Researcher: The target is a type II toxin-antitoxin system RelE/ParE family toxin from Pantoea.

Target sequence: MAVRVFIEKGYNKDRKKSQITDTQLYLLAEDVIANPHRGALGGGVYKRRIELSSGTSGGARTVIFYHHDDNVFYYDGWEKNQVGQSGQEIPPDLLSAYKIQSKVYKNQTVKQRTIDIKSKDLVEIILTKPENTDG

Starting minibinder, 71 residues: MEEKLEKLLEFARKYGKFRIDAYKVLKRLEEENEENEILLEIIKELKDVLMKMAARIYKMVEEYLEEEEEE

A model of the two together, with the target as the first chain:
């Protein structure tokens, strides 16, 4: 059973700034599939923790879309120590936006997914070998 | 109908990206202007508009998905 992991382009930029690796995201995606109750916010939306190599207290948080179909989408994230009082919970309007986006990605056709990858609105993580890509 | 659904889904994806990007900009502007009550009120109003539009787009997506299932 092969997991396919996709990253929305805005979060891909953010996670690279936080030095979050492809390997970390792939392994967390496998954990989401194995433990779908952890961090579930409803509507296929999950909030999960990621450890940072910087040693930042509390690590980072990421918003994941998953609908039990072996596709895992990373949509957003932030470092815990960079958020104040407003970042303790996802605001209701933002959670609503995530749930809408989760449905949008759930309903993507193969054609739409391919277009997003070609345009780099989505990036797919492929962990086949360190020096090669299936590309 | 399928072409209209495809375009609506594409729009919903792009609006969601726009809204998240706007939220991040507005959050940074709030942090940079914490002593400016007038600007903070304007930012609050912008965030409210973004939320209302999200609800409206969500309803449109649901309506189109229901129509597709009927066909």
């Amino acid at each position: 059973m092969a997991v396919r992991v996709f990253i929305e382009k805005g979060y891909n930029k953010d996670r690279k700034k936080s030095q979050i690796t492809d390997t970390q995201l792939y392994l967390l995606a496998e954990d989401v599939i194995a433990n779908p109750h952890r961090g579930a916010l409803g509507g296929g939306v999950y909030k999960r923790r990621i450890e940072l190599s910087s040693g930042t207290s509390g690590g980072a948080r990421t918003v994941i879309f998953y609908h039990h179909d072996d596709n895992v989408f990373y949509y957003d994230g932030w470092e815990k120590n960079q958020v104040g009082q407003s970042g303790q919970e996802i605001p209701p309007d933002l959670l609503s936006a995530y749930k809408i986006q989760s449905k949008v990605y759930k309903n993507q056709t193969v054609k739409q997914r391919t277009i997003d990858i070609k345009s780099k609105d989505l990036v797919e993580i492929i962990l086949t070998k360190p020096e090669n890509t299936d590309g | 109908m399928e072409e209209k659904l495809e375009k609506l889904l594409e729009f919903a994806r792009k609006y969601g990206k726009f809204r998240i990007d706007a939220y991040k900009v507005l959050k940074r502007l709030e942090e940079e202007n914490e002593e400016n009550e007038i600007l903070l009120e304007i930012i609050k109003e912008l965030k409210d508009v973004l939320m209302k539009m999200a609800a409206r787009i969500y309803k449109m997506v649901e309506e189109y998905l229901e129509e597709e299932e009927e066909e």

How does this design sit on the toxin?

Modeller: The structures and all effects on binding are computed predictions, not measurements. On the binder's first helix, Arg13 forms salt bridges with target Asp116 and Asp121, Lys17 with target Glu8, and Lys24 with target Asp76. Binder Ile20 and Tyr23 cover a hydrophobic patch made of target Tyr75, Pro91, Leu94 and Tyr98. The second helix follows a target helix, with binder Met51 against target Asp93, and binder Tyr58 against target Ile100 and Lys103.

Researcher: What does M51N do in the first trial?

Modeller: It is expected to help. The binder's methionine only rests against target Asp93, whereas asparagine hydrogen-bonds to it. An amide is probably a better neighbour for a carboxylate than a greasy side chain is. This variant becomes the parent, the design that new mutations are made on and compared with.

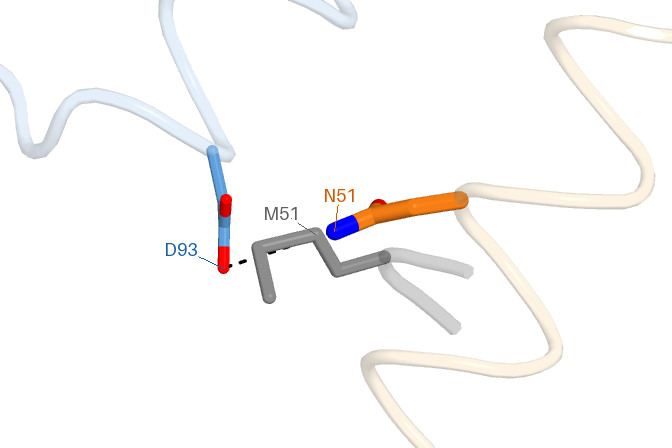
M51N beside target Asp93, with the old side chain gray, the new one orange and the target blue. Each close-up shows one of several predicted models, with close polar atoms joined by dashes; the text goes by what most predictions agree on, which may be fewer bonds.

Researcher: And A54Q, one turn along the second helix?

Modeller: That is also expected to help, and it is kept. Alanine hardly reaches target Ile100. Glutamine lies against target Ala97 and Ile100 and hydrogen-bonds to the Ala97 backbone, so its length and polar tip both seem useful. Binder Arg19 also gains a hydrogen bond to the backbone of target Asp93.

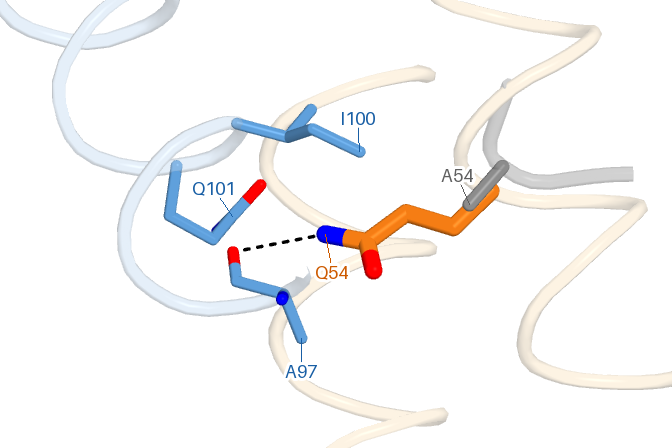
A54Q with target Ala97, Ile100 and Gln101.

Researcher: What about R13N, K17E, Y23K and Y58L together?

Modeller: They are expected to hurt badly, and no reliable bound structure emerges. In the parent, binder Arg13 and Lys17 pair with target acids, and both tyrosines cover hydrophobic surface. Removing those positive charges and putting an acid near target Glu8 could explain it, though no single mutation can be blamed.

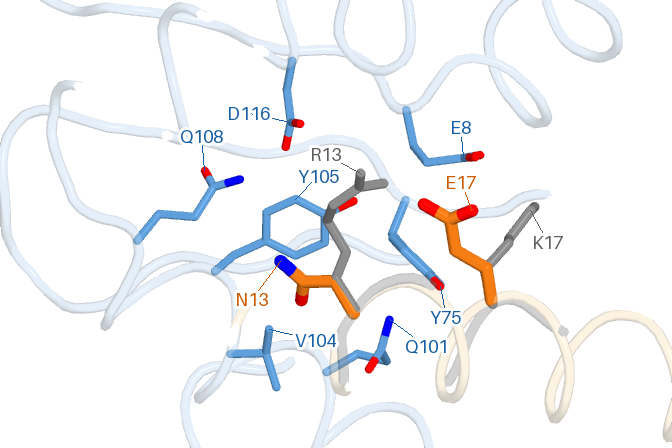
R13N and K17E laid onto the parent's pose, near target Glu8, Tyr105 and Asp116.

Researcher: How do A12I, K27T, Q54E and Y58F fare?

Modeller: This set is expected to hurt. Binder Glu54 and Phe58 still touch target Ile100, but the hydrogen bonds from those positions to target Ala97 and Asn107 disappear. Binder Ile12 takes over a backbone bond to target Gln101 from Arg13, which also cedes target Asp121 to binder Lys14. Binder Thr27 makes no lasting contact. The lost hydrogen bonds are one plausible cause.

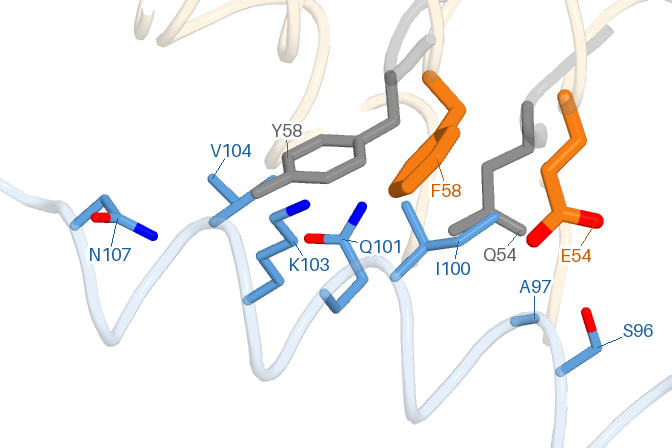
Y58F and Q54E with target Ala97, Ile100, Lys103 and Asn107.

Researcher: And I20V, E34P, I38E and K47I?

Modeller: Those are expected to hurt severely, leaving the binder's placement uncertain. In the parent, binder Ile20 nestles among target Tyr75, Leu94, Ala97 and Tyr98, a space valine may underfill. The other positions have little or no target contact, but proline in the loop or a charge replacing Ile38 might disturb the binder's own fold.

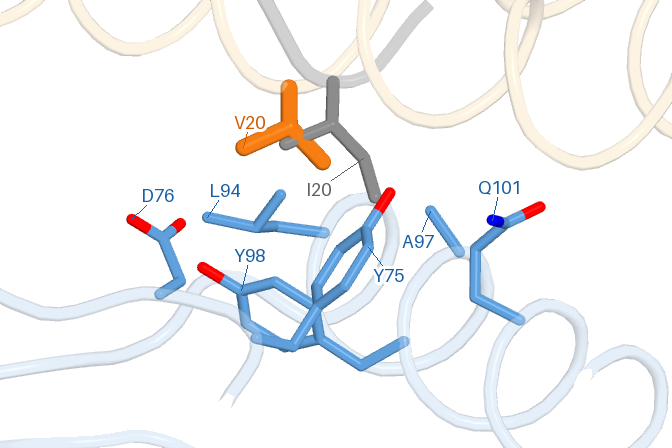
I20V among target Tyr75, Leu94, Ala97 and Tyr98.

Researcher: What does L9F do alone?

Modeller: It is expected to hurt greatly, with no dependable pose. Binder Leu9, on the first helix, only grazes target Val104 and Asn107, so lost contacts explain little. Perhaps a rigid ring cannot fit there.

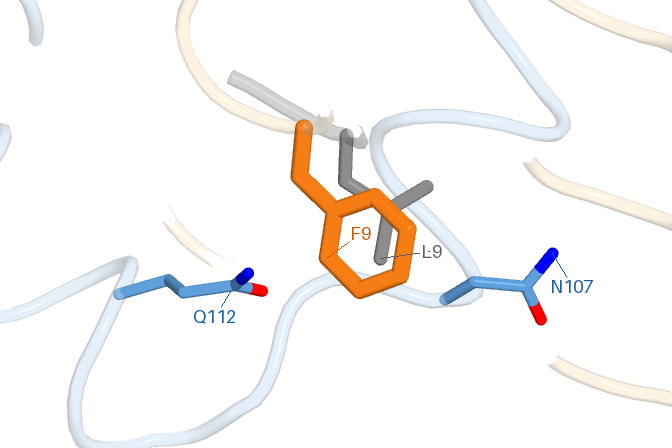
L9F near target Asn107 and Gln112.

Researcher: And A12S, a turn further on?

Modeller: Serine is expected to hurt. Like the alanine, it just brushes target Gln101 and Val104, so the contacts do not explain the result.

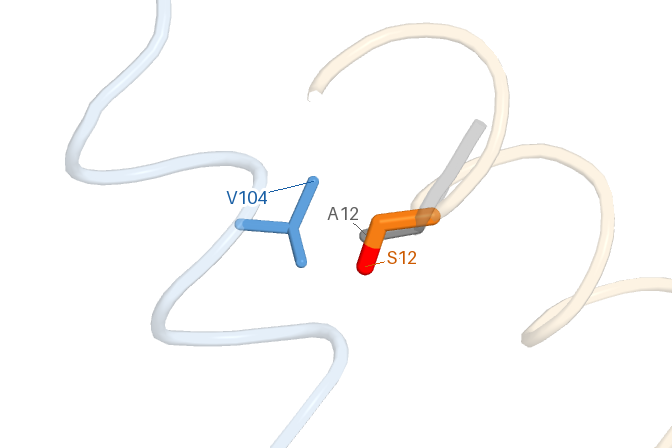
A12S beside target Val104.

Researcher: What happens with E10V, on the same helix?

Modeller: It too is expected to hurt. Binder Glu10 has only a glancing contact with target Gln112, which valine loses. Elsewhere, binder Glu6 loses a salt bridge to target Lys111 and binder Gln54 its bond to target Ala97, although binder Glu62 gains a bridge to target Lys103. The cost may come from a shift in how the helices sit.

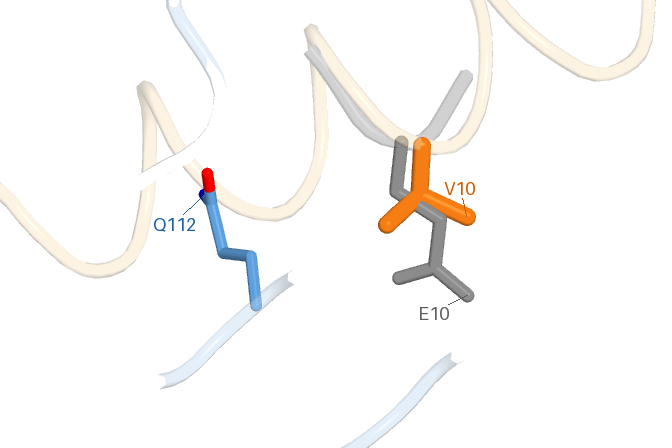
E10V beside target Gln112.

Researcher: How about E6S, K27S, N51H and Q54M?

Modeller: The combination is expected to hurt. Binder His51 no longer reaches target Asp93, and binder Met54 touches target Ile100 without the hydrogen bond to target Ala97. Binder Ser6 trades the bridge to target Lys111 for a hydrogen bond to target Gln112, while Ser27 stays clear of the toxin. Losing the amides may contribute, but this trial does not isolate them.

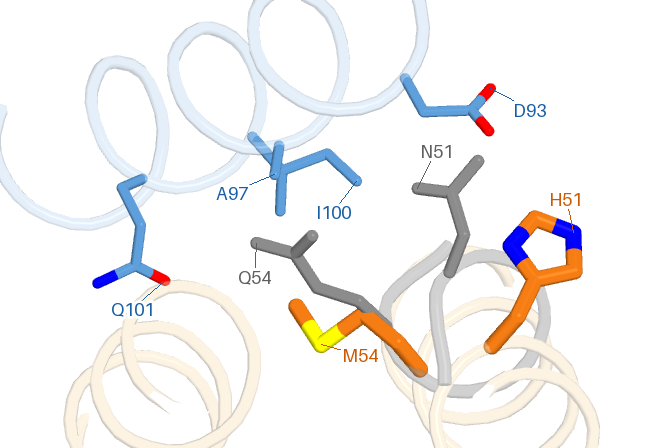
Q54M and N51H with target Asp93, Ala97 and Ile100.

Researcher: And Q54Y by itself?

Modeller: Tyrosine is expected to hurt badly, and the complex cannot be modelled with confidence. Binder Gln54 lies close against target Ala97 and Ile100, where there is probably room for a flexible chain but not a bulky ring.

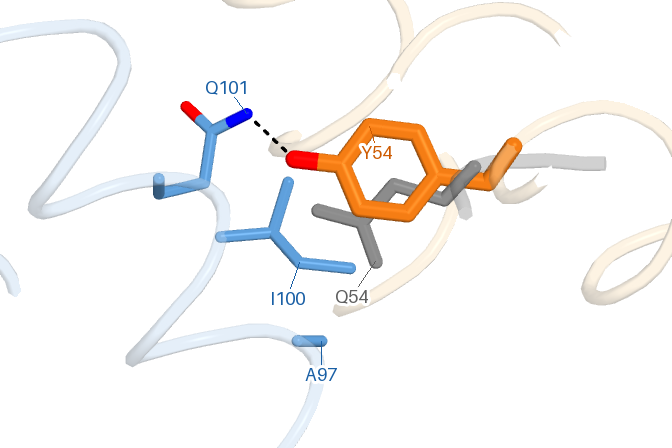
Q54Y with target Ala97, Ile100 and Gln101.

Researcher: What comes of E10Y, L29A, N51S and Q54A?

Modeller: They are expected to make little difference, so the parent stays. Binder Ser51 and Ala54 give up most of their contact with the target helix, and Ala29 is outside the interface. Meanwhile binder Tyr10 skims target Gln112, Asp116 and Asp121, and binder Lys14 gains a salt bridge to that Asp121. Gains at this acidic patch may offset the losses.

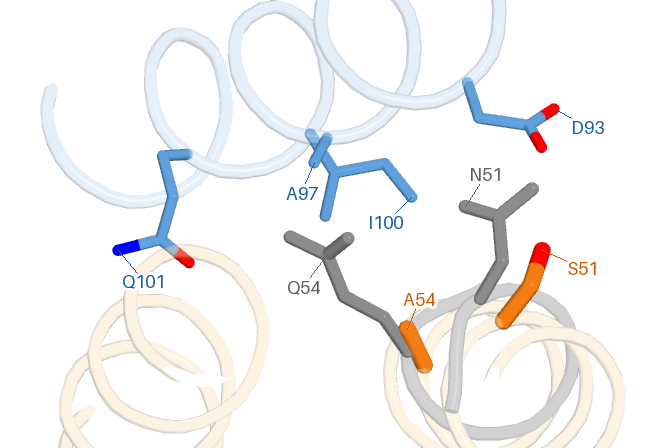
Q54A and N51S with target Asp93, Ala97 and Ile100.

Researcher: What about Y23F, which removes a hydroxyl?

Modeller: That is expected to hurt. The binder's ring shifts from target Pro91 and Leu94 to target Asp93, Leu94 and Ala97. Despite new contacts elsewhere, binder Gln54 loses its hold on target Ala97, and binder Arg19 its bond to the backbone of target Asp93. The hydroxyl may keep the ring where it does not displace its neighbours.

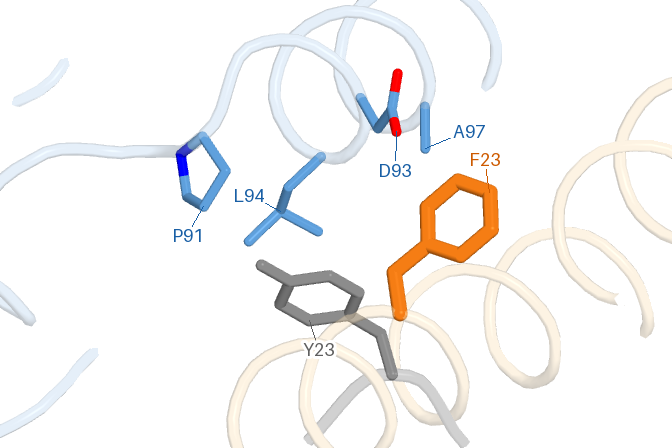
Y23F with target Pro91, Asp93, Leu94 and Ala97.

Researcher: And R19Y, E31K, Y58D and E62D?

Modeller: These are expected to help greatly, and all enter the parent. Binder Asp58 and Asp62 both form salt bridges with target Lys103, where Tyr58 had only leaned on it and Glu62 had no stable contact. Binder Tyr19 still lies against target Ala97 but gives up arginine's bonds to target Asp93, which now hydrogen-bonds to binder Asn51. Binder Lys31 stays out of the interface. Pairing acids with the lysine is an appealing explanation, though the credit belongs to the set.

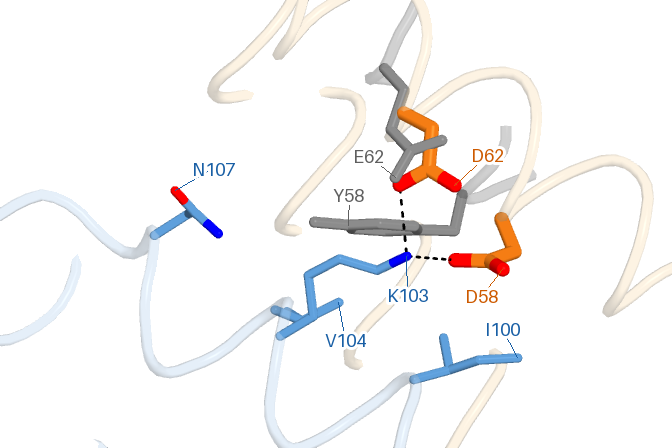
Y58D and E62D with target Ile100, Lys103, Val104 and Asn107.

Researcher: From there, what do L9Q, E10R, Q54W and D62W do?

Modeller: They are expected to hurt severely. Target Lys103 loses its salt bridges to binder positions 58 and 62, with Trp62 merely resting on it. Binder Gln9 loosens the contact leucine had with target Val104 and Asn107. Binder Arg10 replaces a repulsion with a bridge to target Asp116, and binder Trp54 meets target Ile100 and Gln101, but these apparently cannot compensate.

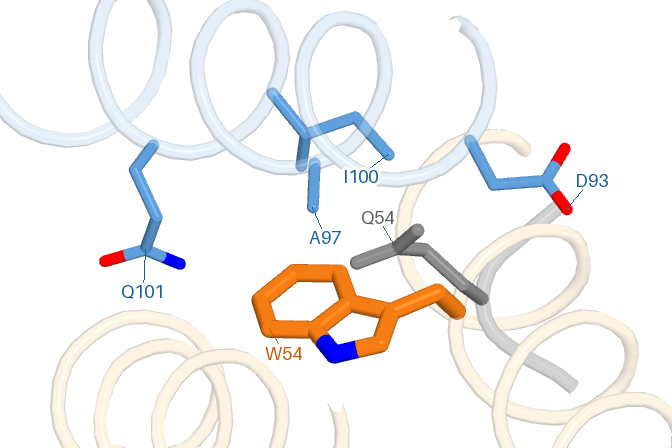
Q54W with target Asp93, Ala97, Ile100 and Gln101.

Researcher: How do Y15F, K17R, V25A and V61I fare?

Modeller: The group is expected to help and is carried forward. Binder Arg17 keeps the salt bridge to target Glu8, adds contact with target Gly10, and hydrogen-bonds with target Tyr75, as does the backbone of binder Gly16. Binder Ile61 reaches target Lys103, which valine did not, while Phe15 and Ala25 stay off the toxin. The longer side chains at 17 and 61 may account for the gain, even though binder Ile20 loses contact with target Leu94.

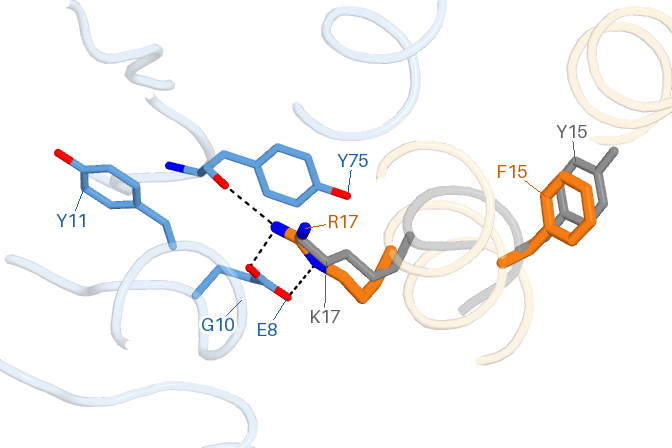
K17R and Y15F with target Glu8, Gly10, Tyr11 and Tyr75.

Researcher: And K7E, G16R, R17N and Q54H?

Modeller: Together they are expected to hurt badly, giving no trustworthy pose. The backbone of binder Gly16 bonds to target Tyr75, so arginine may crowd that spot, and binder Asn17 cannot form a salt bridge with target Glu8. Binder His54 also brings a ring near target Ile100, while position 7 had no contact to lose. Their separate effects are unknown.

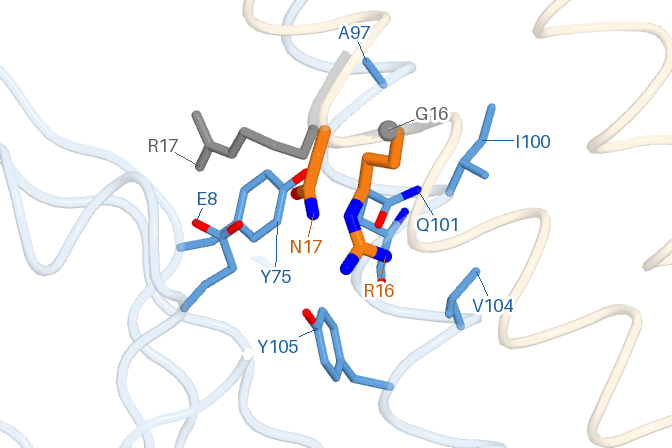
R17N and G16R laid onto the parent's pose, near target Glu8, Tyr75 and Gln101.

Researcher: Which design comes out best overall?

Modeller: The one carrying Y15F, K17R, R19Y, V25A, E31K, M51N, A54Q, Y58D, V61I and E62D. It is predicted to bind far better than the start, with a confidently modelled interface.

Final sequence: MEEKLEKLLEFARKFGRFYIDAYKALKRLEKENEENEILLEIIKELKDVLNKMQARIDKMIDEYLEEEEEE

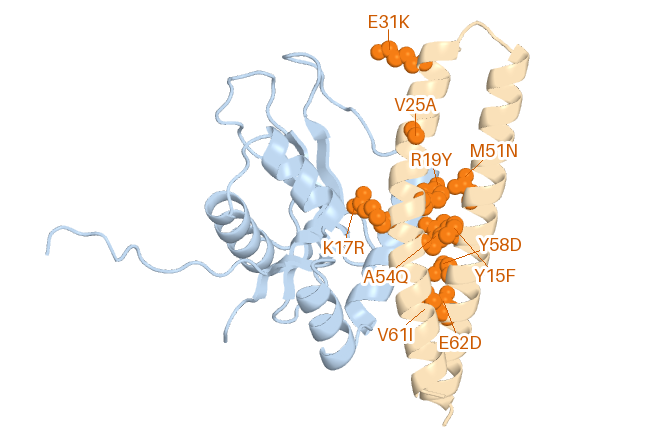
The final complex, with the target pale blue, the binder pale orange and side chains that differ from the start as orange spheres.

Researcher: So what does this target want from a binder?

Modeller: On the binder's first helix, the predictions favor positive charges facing target acids: Arg13 for Asp116 and Asp121, Arg17 for Glu8, and Lys24 for Asp76. They also favor binder Ile20 against target Tyr75 and Tyr98, and binder Tyr23, hydroxyl included, against target Pro91 and Leu94. On the second helix, they favor amides at 51 and 54, facing target Asp93 and Ile100, and short acids at 58 and 62 around target Lys103, although those acids arrived with other mutations.

They disfavor aromatic rings at binder positions 9 and 54, valine at 10 and serine at 12. On the weaker evidence of combined mutations, they also argue against enlarging binder Gly16, shortening Ile20, or removing the charges at 13, 17 and 62.